A phenylalanine at the very end of the target chain stood out in this site, surrounded by side chains from three helices of the starting binder. The target was a nuclear transport factor 2 family protein from Sphingomonas, and the binder was a 64-residue miniprotein.

Target sequence: MIEQDSHEAVVRAQYEAFRDRRRDDSEALLAADFTFTSPYDDAIDRDTFFERCWPGGDHFVDFAIERVTVDADGAFVTYFVTTDSGAQFRNTEYLTVRDGQIHGVDVYFGASYKDGKFVAKEPF

Starting binder: LTEDQRERLRRVARFMKKKGMTAEEFLEYVRETANGPYMWAVYDLLKEALKEHPDEWEEVKREV

Co-folded model of the target and the binder:
């Protein structure tokens, strides 16, 4: 469907902007009512996302989208990251897309890895 | 430090107290286990607090 094709394009653009540290592009893609939800953040707004979360992306040295699966309301994305410490992780996120903008992100944490081995962690 | 930054540091301090970690041990823990930008932003925030705002960090630790 045409909406599903635009959903994939919008979500890929957001991850590219995040990867490339292009804040203005990312901010334009996030709707005014944007919320971000993760194990650490309960529906934080767009400004809070850029204050609290965006800076941490400076530590990602490799970022690979592994899968994008679109549906009527948005897309699931699975990605794999290598950080500047050599630690690695894989997450899945669901992004709600309407009218060419992202209205929500729900983050589902995957496991962390180091040297190809599972790293257990306790949340803080 | 903003109030949001202080609240994030309180979460760090509570975790460190629970686990018996020093700040240096916590920083290494994040380097080994972080799976998102929030945890890395907290890493940078704690490093900044230790270097540039040590009195505020000590106050945060006393609050938890």

All structures and outcomes were computed rather than measured, with each effect judged by comparing predicted interfaces. Every round made replacements in the parent sequence, meaning the best binder up to that point.

## Round 1: Ala41

The binder received serine in place of Ala41, a third-helix residue that only grazed the target's Arg52 and Gly56. Predicted binding was essentially unchanged, and the parent sequence stayed. The serine hydrogen-bonded to the backbone of both residues, perhaps only repaying the cost of taking its hydroxyl out of water.

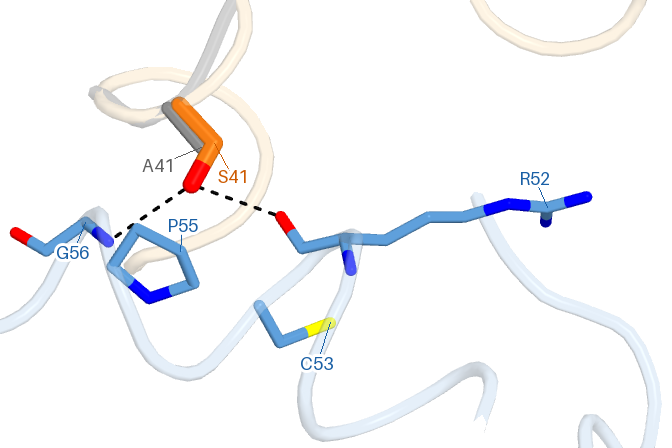
Serine (orange) in place of Ala41 (gray), with target Arg52 and Gly56 (blue). Throughout, dashed lines are the polar contacts of just the one model drawn; the text goes by what most predictions agree on, which may be fewer bonds.

## Round 2: Val30 and Tyr43

Leucine in place of Val30 came with phenylalanine in place of Tyr43. The original residues lay against target Phe124 and His59, respectively. The variant was predicted to bind about as well as before and was not kept. Both contacts survived, suggesting that the tyrosine hydroxyl contributed little.

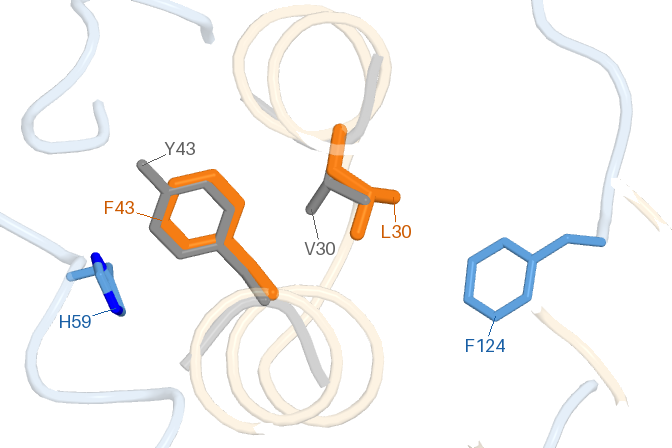
Leucine in place of Val30 and phenylalanine in place of Tyr43, with target His59 and Phe124.

## Round 3: Ala34 and Gly36

The loop before the binder's third helix took glycine in place of Ala34 and serine in place of Gly36. Both old residues brushed target Phe89, with the alanine also near Ser112 and the glycine near Phe60. The pair was predicted to boost binding and entered the parent sequence. Ser36 now rested on target Phe109, and binder Met39 reached target Lys121. Moving the flexible glycine may have let the loop settle better, though neither replacement was tested alone.

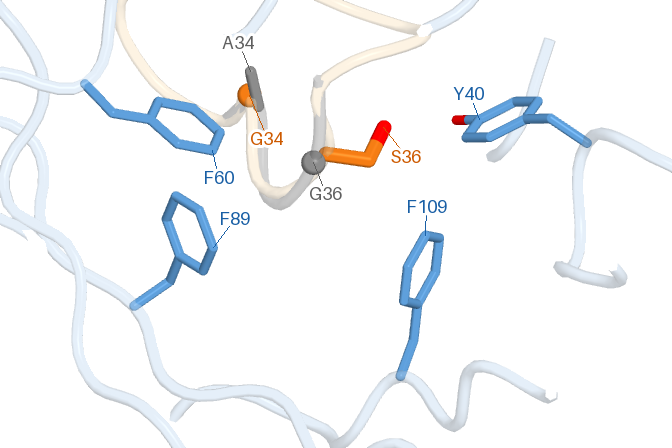
Glycine in place of Ala34 and serine in place of Gly36, with target Phe60, Phe89 and Phe109.

## Round 4: Asp4 and Phe26

This round put threonine in place of Asp4, which formed a salt bridge with target Arg52, and arginine in place of Phe26, which leaned on target Phe124. The variant was predicted to bind far more weakly and was dropped. No reliable complex emerged, so the cause was uncertain: the lost bridge, a charge in a hydrophobic cluster, or both.

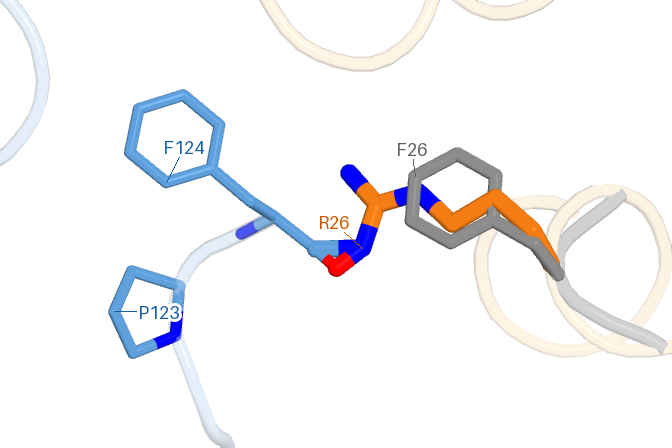
Arginine in place of Phe26, with target Pro123 and Phe124.

## Round 5: Asn35

Aspartate went in place of Asn35, a loop residue that touched target Phe89 and hydrogen-bonded to Lys121 and, through its own backbone, Asn91. The replacement was predicted to diminish binding and was set aside. Aspartate gained a salt bridge with target Lys121 and a hydrogen bond to Ser112, so the contacts did not explain the loss. Partly burying a charge may have cost more than it returned in this setting.

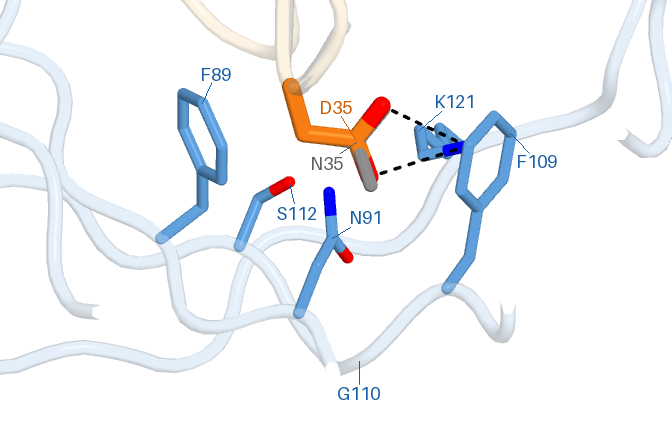
Aspartate in place of Asn35, with target Phe89, Asn91, Ser112 and Lys121.

## Round 6: Pro37

Next came alanine in place of Pro37, which began the third helix and sat against target Phe18, Cys53, Gly56 and Phe60. This design was predicted to bind more tightly and became the parent sequence. Alanine gave up the Phe18 contact, while binder Arg11 gained one with target Tyr40, and binder Tyr38 with target Asp41. Removing the ring plausibly let the binder seat itself differently.

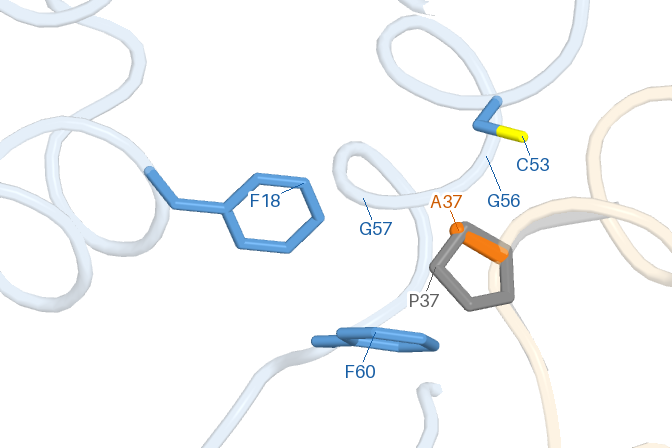
Alanine in place of Pro37, with target Phe18, Cys53, Gly56 and Phe60.

## Round 7: Asp4

Alanine was tried in place of Asp4, whose negative charge paired with target Arg52 but also lay near the acidic Glu51. The result was predicted to bind more weakly, so aspartate stayed. Alanine scarcely reached Glu51, and binder Arg11 lost its packing against target Tyr40 and Phe124. The salt bridge had probably outweighed the neighbouring repulsion.

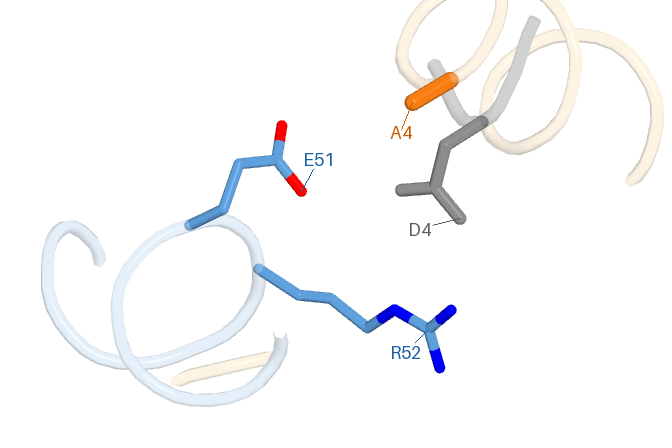
Alanine in place of Asp4, with target Glu51 and Arg52.

## Round 8: Asn35, Ala37 and Trp40

This variant combined leucine in place of Asn35, methionine in place of Ala37 and asparagine in place of Trp40. Asn35 had hydrogen-bonded to target Asn91, Gly110 and Lys121; Ala37 had met target Cys53, Gly56 and Phe60; and Trp40 had covered target Gly56, His59, Thr83 and Ser85. The combination was predicted to diminish binding greatly and was rejected. The binder could not be placed with confidence. Lost hydrogen bonds, crowding and lost aromatic surface were all possible causes.

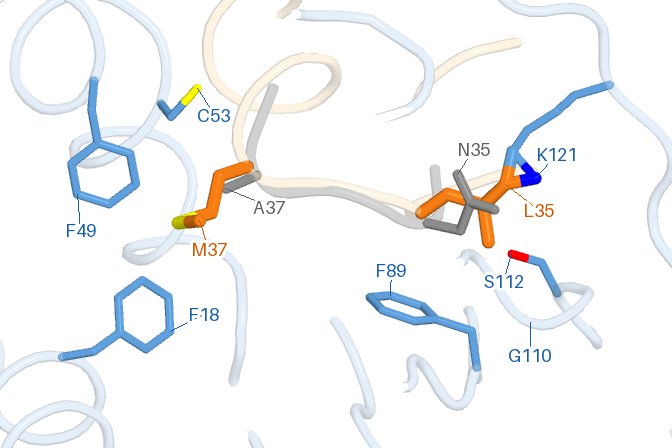
Methionine in place of Ala37 and leucine in place of Asn35, with target Phe18, Cys53, Phe89 and Lys121.

## Round 9: Arg11 and Phe26

Glutamate in place of Arg11 accompanied arginine in place of Phe26. Arg11 had lain against target Tyr40 and Phe124 and hydrogen-bonded to their backbones, while Phe26 also touched Phe124. The design was predicted to bind much more weakly and was discarded. It had no dependable docking position. Arginine at binder position 26 was a suspect shared with round 4, but glutamate also could not donate the hydrogen bonds that an arginine side chain can.

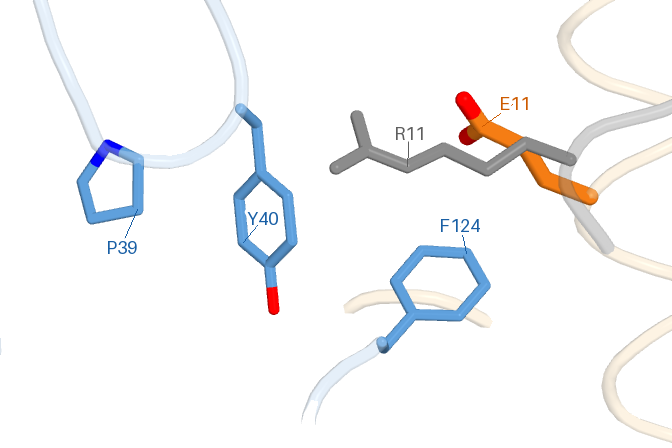
Glutamate in place of Arg11, overlaid on the parent's pose, with target Pro39, Tyr40 and Phe124.

## Round 10: Phe26, Met39 and Trp40

The binder took tryptophan in place of Phe26, leucine in place of Met39 and asparagine in place of Trp40. Phe26 and Met39 had flanked target Phe124, the methionine also meeting target Tyr40 and Lys121, and Trp40 had covered the patch around target His59. The replacements were predicted to diminish binding sharply, and none was kept. Without a trustworthy structure the cause stayed open, although this variant, like that of round 8, lacked Trp40.

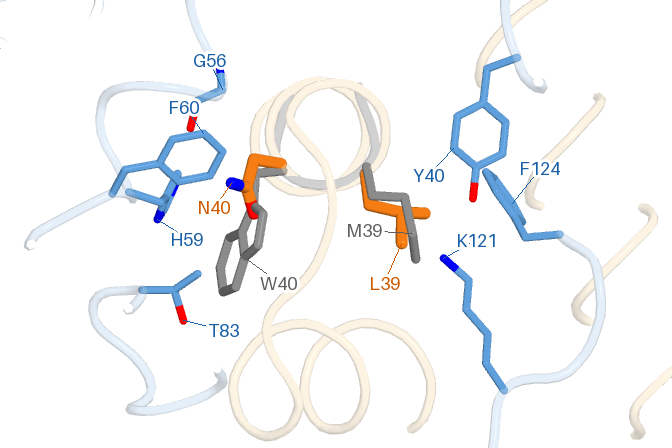
Asparagine in place of Trp40 and leucine in place of Met39, overlaid on the parent's pose, with target Tyr40, His59 and Phe124.

## Round 11: Arg31 and Asn35

Alanine went in place of Arg31, which rested on target Ser85, and threonine in place of Asn35, the partner of target Asn91, Gly110 and Lys121. This binder was predicted to bind more weakly, leaving the parent sequence unchanged. Alanine kept a backbone hydrogen bond to Ser85 but lost the packing, and threonine lost the bond to Gly110. Either loss could have mattered.

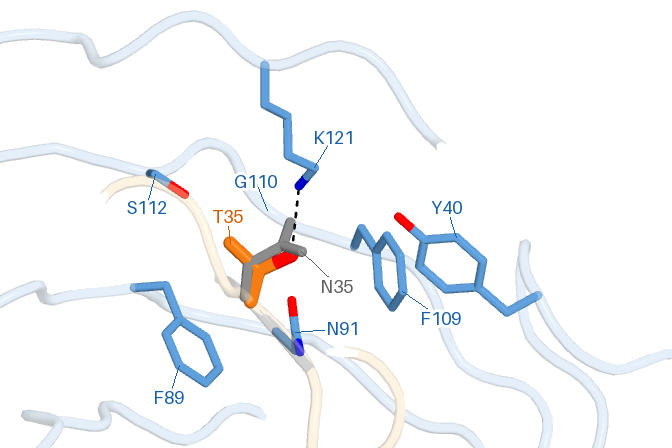
Threonine in place of Asn35, with target Phe89, Asn91, Gly110 and Lys121.

## Round 12: Arg8, Lys19 and Met39

Glutamine in place of Arg8 joined arginine in place of Lys19 and tyrosine in place of Met39. Arg8 had touched target Arg52, Lys19 had paired with target Glu122, and Met39 had nestled among target Tyr40, Lys121 and Phe124. The set was predicted to diminish binding and was not adopted. Those contacts persisted, and the tyrosine added hydrogen bonds, but binder Arg11 lost its bond to Phe124 and binder Ala37 left target Cys53. The bulkier ring may have displaced its neighbours, though its effect was not isolated.

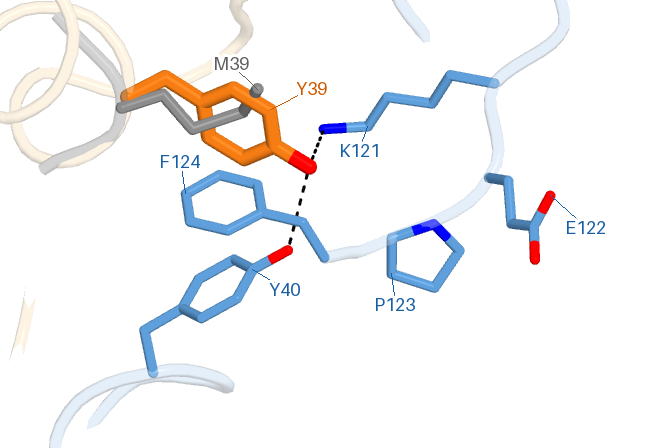
Tyrosine in place of Met39, with target Tyr40, Lys121 and Phe124.

## Round 13: Ala41

Serine in place of Ala41 returned in the newer parent sequence, where alanine still made only glancing contact with target Arg52 and Gly56. Predicted binding held about level, and alanine remained. Serine bonded to the Arg52 backbone alone, again apparently with no net benefit.

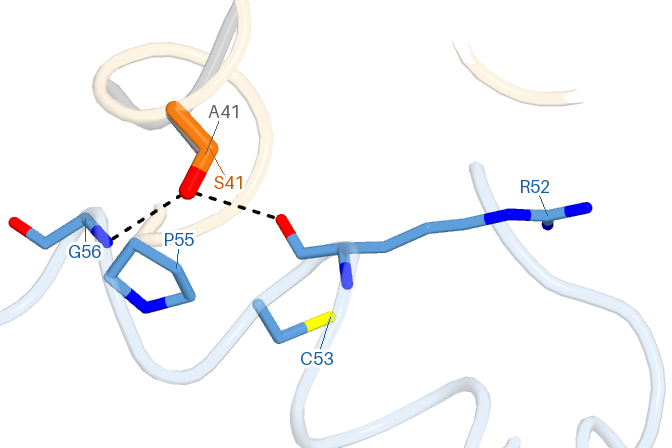
Serine in place of Ala41, with target Arg52, Cys53, Pro55 and Gly56.

## Round 14: Phe15, Trp40 and Ala41

This round put leucine in place of Phe15, glutamine in place of Trp40 and serine in place of Ala41. Phe15 had lain along the target's tail from Glu122 to Phe124, Trp40 on the target's His59 patch, and Ala41 near target Arg52 and Gly56. The variant was predicted to bind far more weakly and was abandoned. Its bound arrangement was uncertain. Since the serine alone had been neutral, losing one or both aromatic residues was the likelier cause.

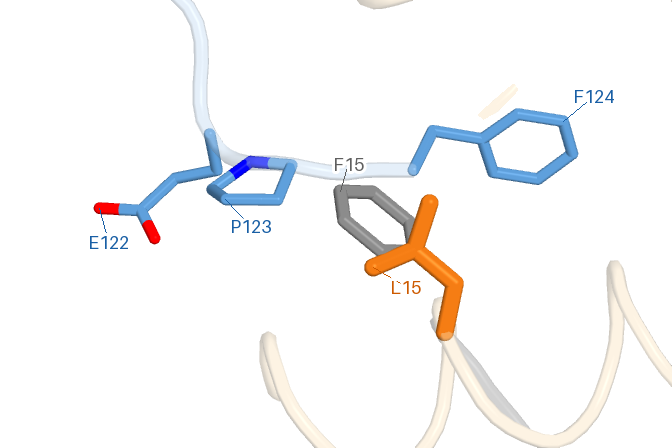
Leucine in place of Phe15, overlaid on the parent's pose, with target Glu122, Pro123 and Phe124.

## Round 15: Arg8

Histidine was tested in place of Arg8, which lay against target Arg52, one positive charge beside another. The replacement was predicted to diminish binding, and arginine was retained. Histidine still touched Arg52 without the like-charge pairing, but binder Lys19 and Tyr38 lost packing against target Glu122 and Asp41, respectively. Arginine's reach may have been worth more than the repulsion cost.

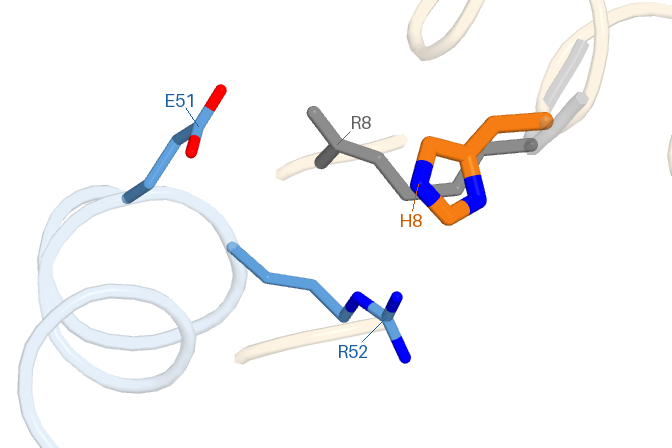
Histidine in place of Arg8, with target Glu51 and Arg52.

## Round 16: Gln5 and Trp40

Glutamate went in place of Gln5, which had no lasting target contact, and serine in place of Trp40, which spanned target Gly56, His59, Thr83 and Ser85. The pair was predicted to diminish binding severely and was dropped. No convincing complex was found. The missing indole ring seemed the likelier cause, although the added charge could not be excluded.

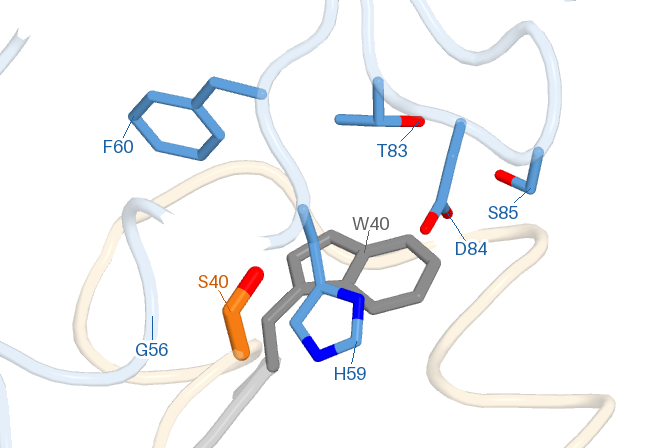
Serine in place of Trp40, with target Gly56, His59, Thr83 and Ser85.

## Round 17: Lys18, Asn35 and Val42

The binder received arginine in place of Lys18, aspartate in place of Asn35 and leucine in place of Val42. Lys18 had lacked a stable partner, Asn35 had bonded to target Asn91, Gly110 and Lys121, and Val42 had just reached target Phe124. The design was predicted to bind more tightly, and all three replacements were kept.

Arg18 hydrogen-bonded to the backbone of target Pro123, and Leu42 pressed against Phe124. Asp35 formed a salt bridge with target Lys121 and a hydrogen bond with target Tyr40, while binder Glu32 paired with target Lys114. Aspartate alone had been unfavourable in round 5, so either its companions outweighed it or its changed surroundings, now including binder Ala37, may have suited it better.

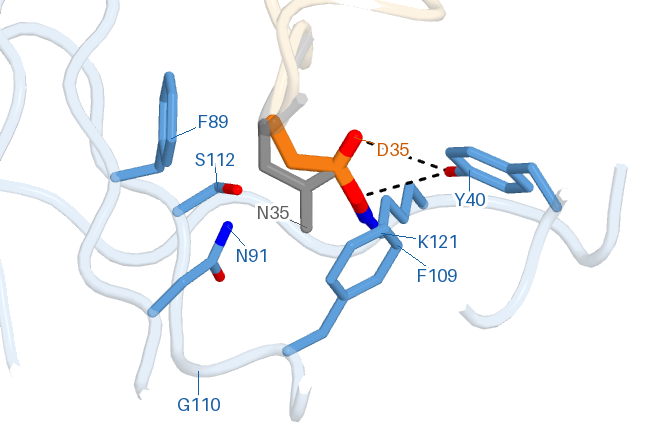
Aspartate in place of Asn35, with target Tyr40, Phe89, Phe109 and Lys121.

## The resulting design

The round 17 design was the best overall and was predicted to bind far more tightly than the starting binder. It carried Arg18, Gly34, Asp35, Ser36, Ala37 and Leu42.

Final binder: LTEDQRERLRRVARFMKRKGMTAEEFLEYVRETGDSAYMWALYDLLKEALKEHPDEWEEVKREV

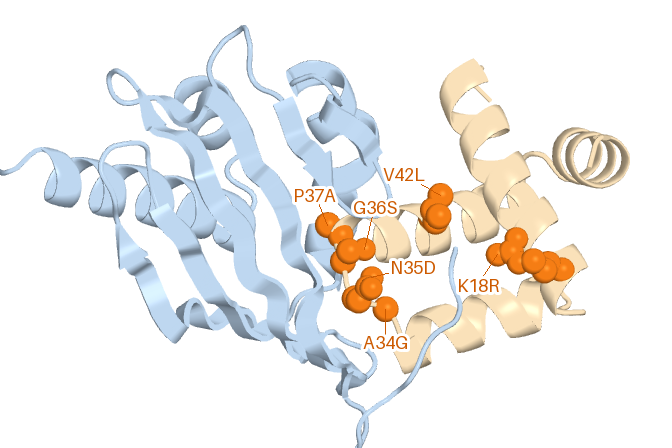
The final complex, with the target pale blue, the binder pale orange and side chains that differ from the start as orange spheres.

The predictions favoured a binder that enclosed target Phe124 with hydrophobic side chains at positions 15, 26, 39 and 42, while arginines at 11 and 18 hydrogen-bonded to the tail's backbone. They also favoured tryptophan at binder position 40, over target Gly56, His59, Thr83 and Ser85. Every variant with a smaller polar residue there fared far worse, although each carried other replacements too.

In and beside the binder's loop, the preference was for small residues: glycine at 34 together with serine at 36, and alanine at 37. Position 35 suited a short polar partner for target Lys121, either asparagine or, in the final combination, aspartate. Near target Glu51 and Arg52, the predictions favoured keeping binder Asp4 and Arg8.

They disfavoured combinations that put arginine at binder position 26, reversed the charge at 11 or replaced Met39. They also gave no reward for an extra hydrogen bond alone, as serine at binder position 41 showed twice.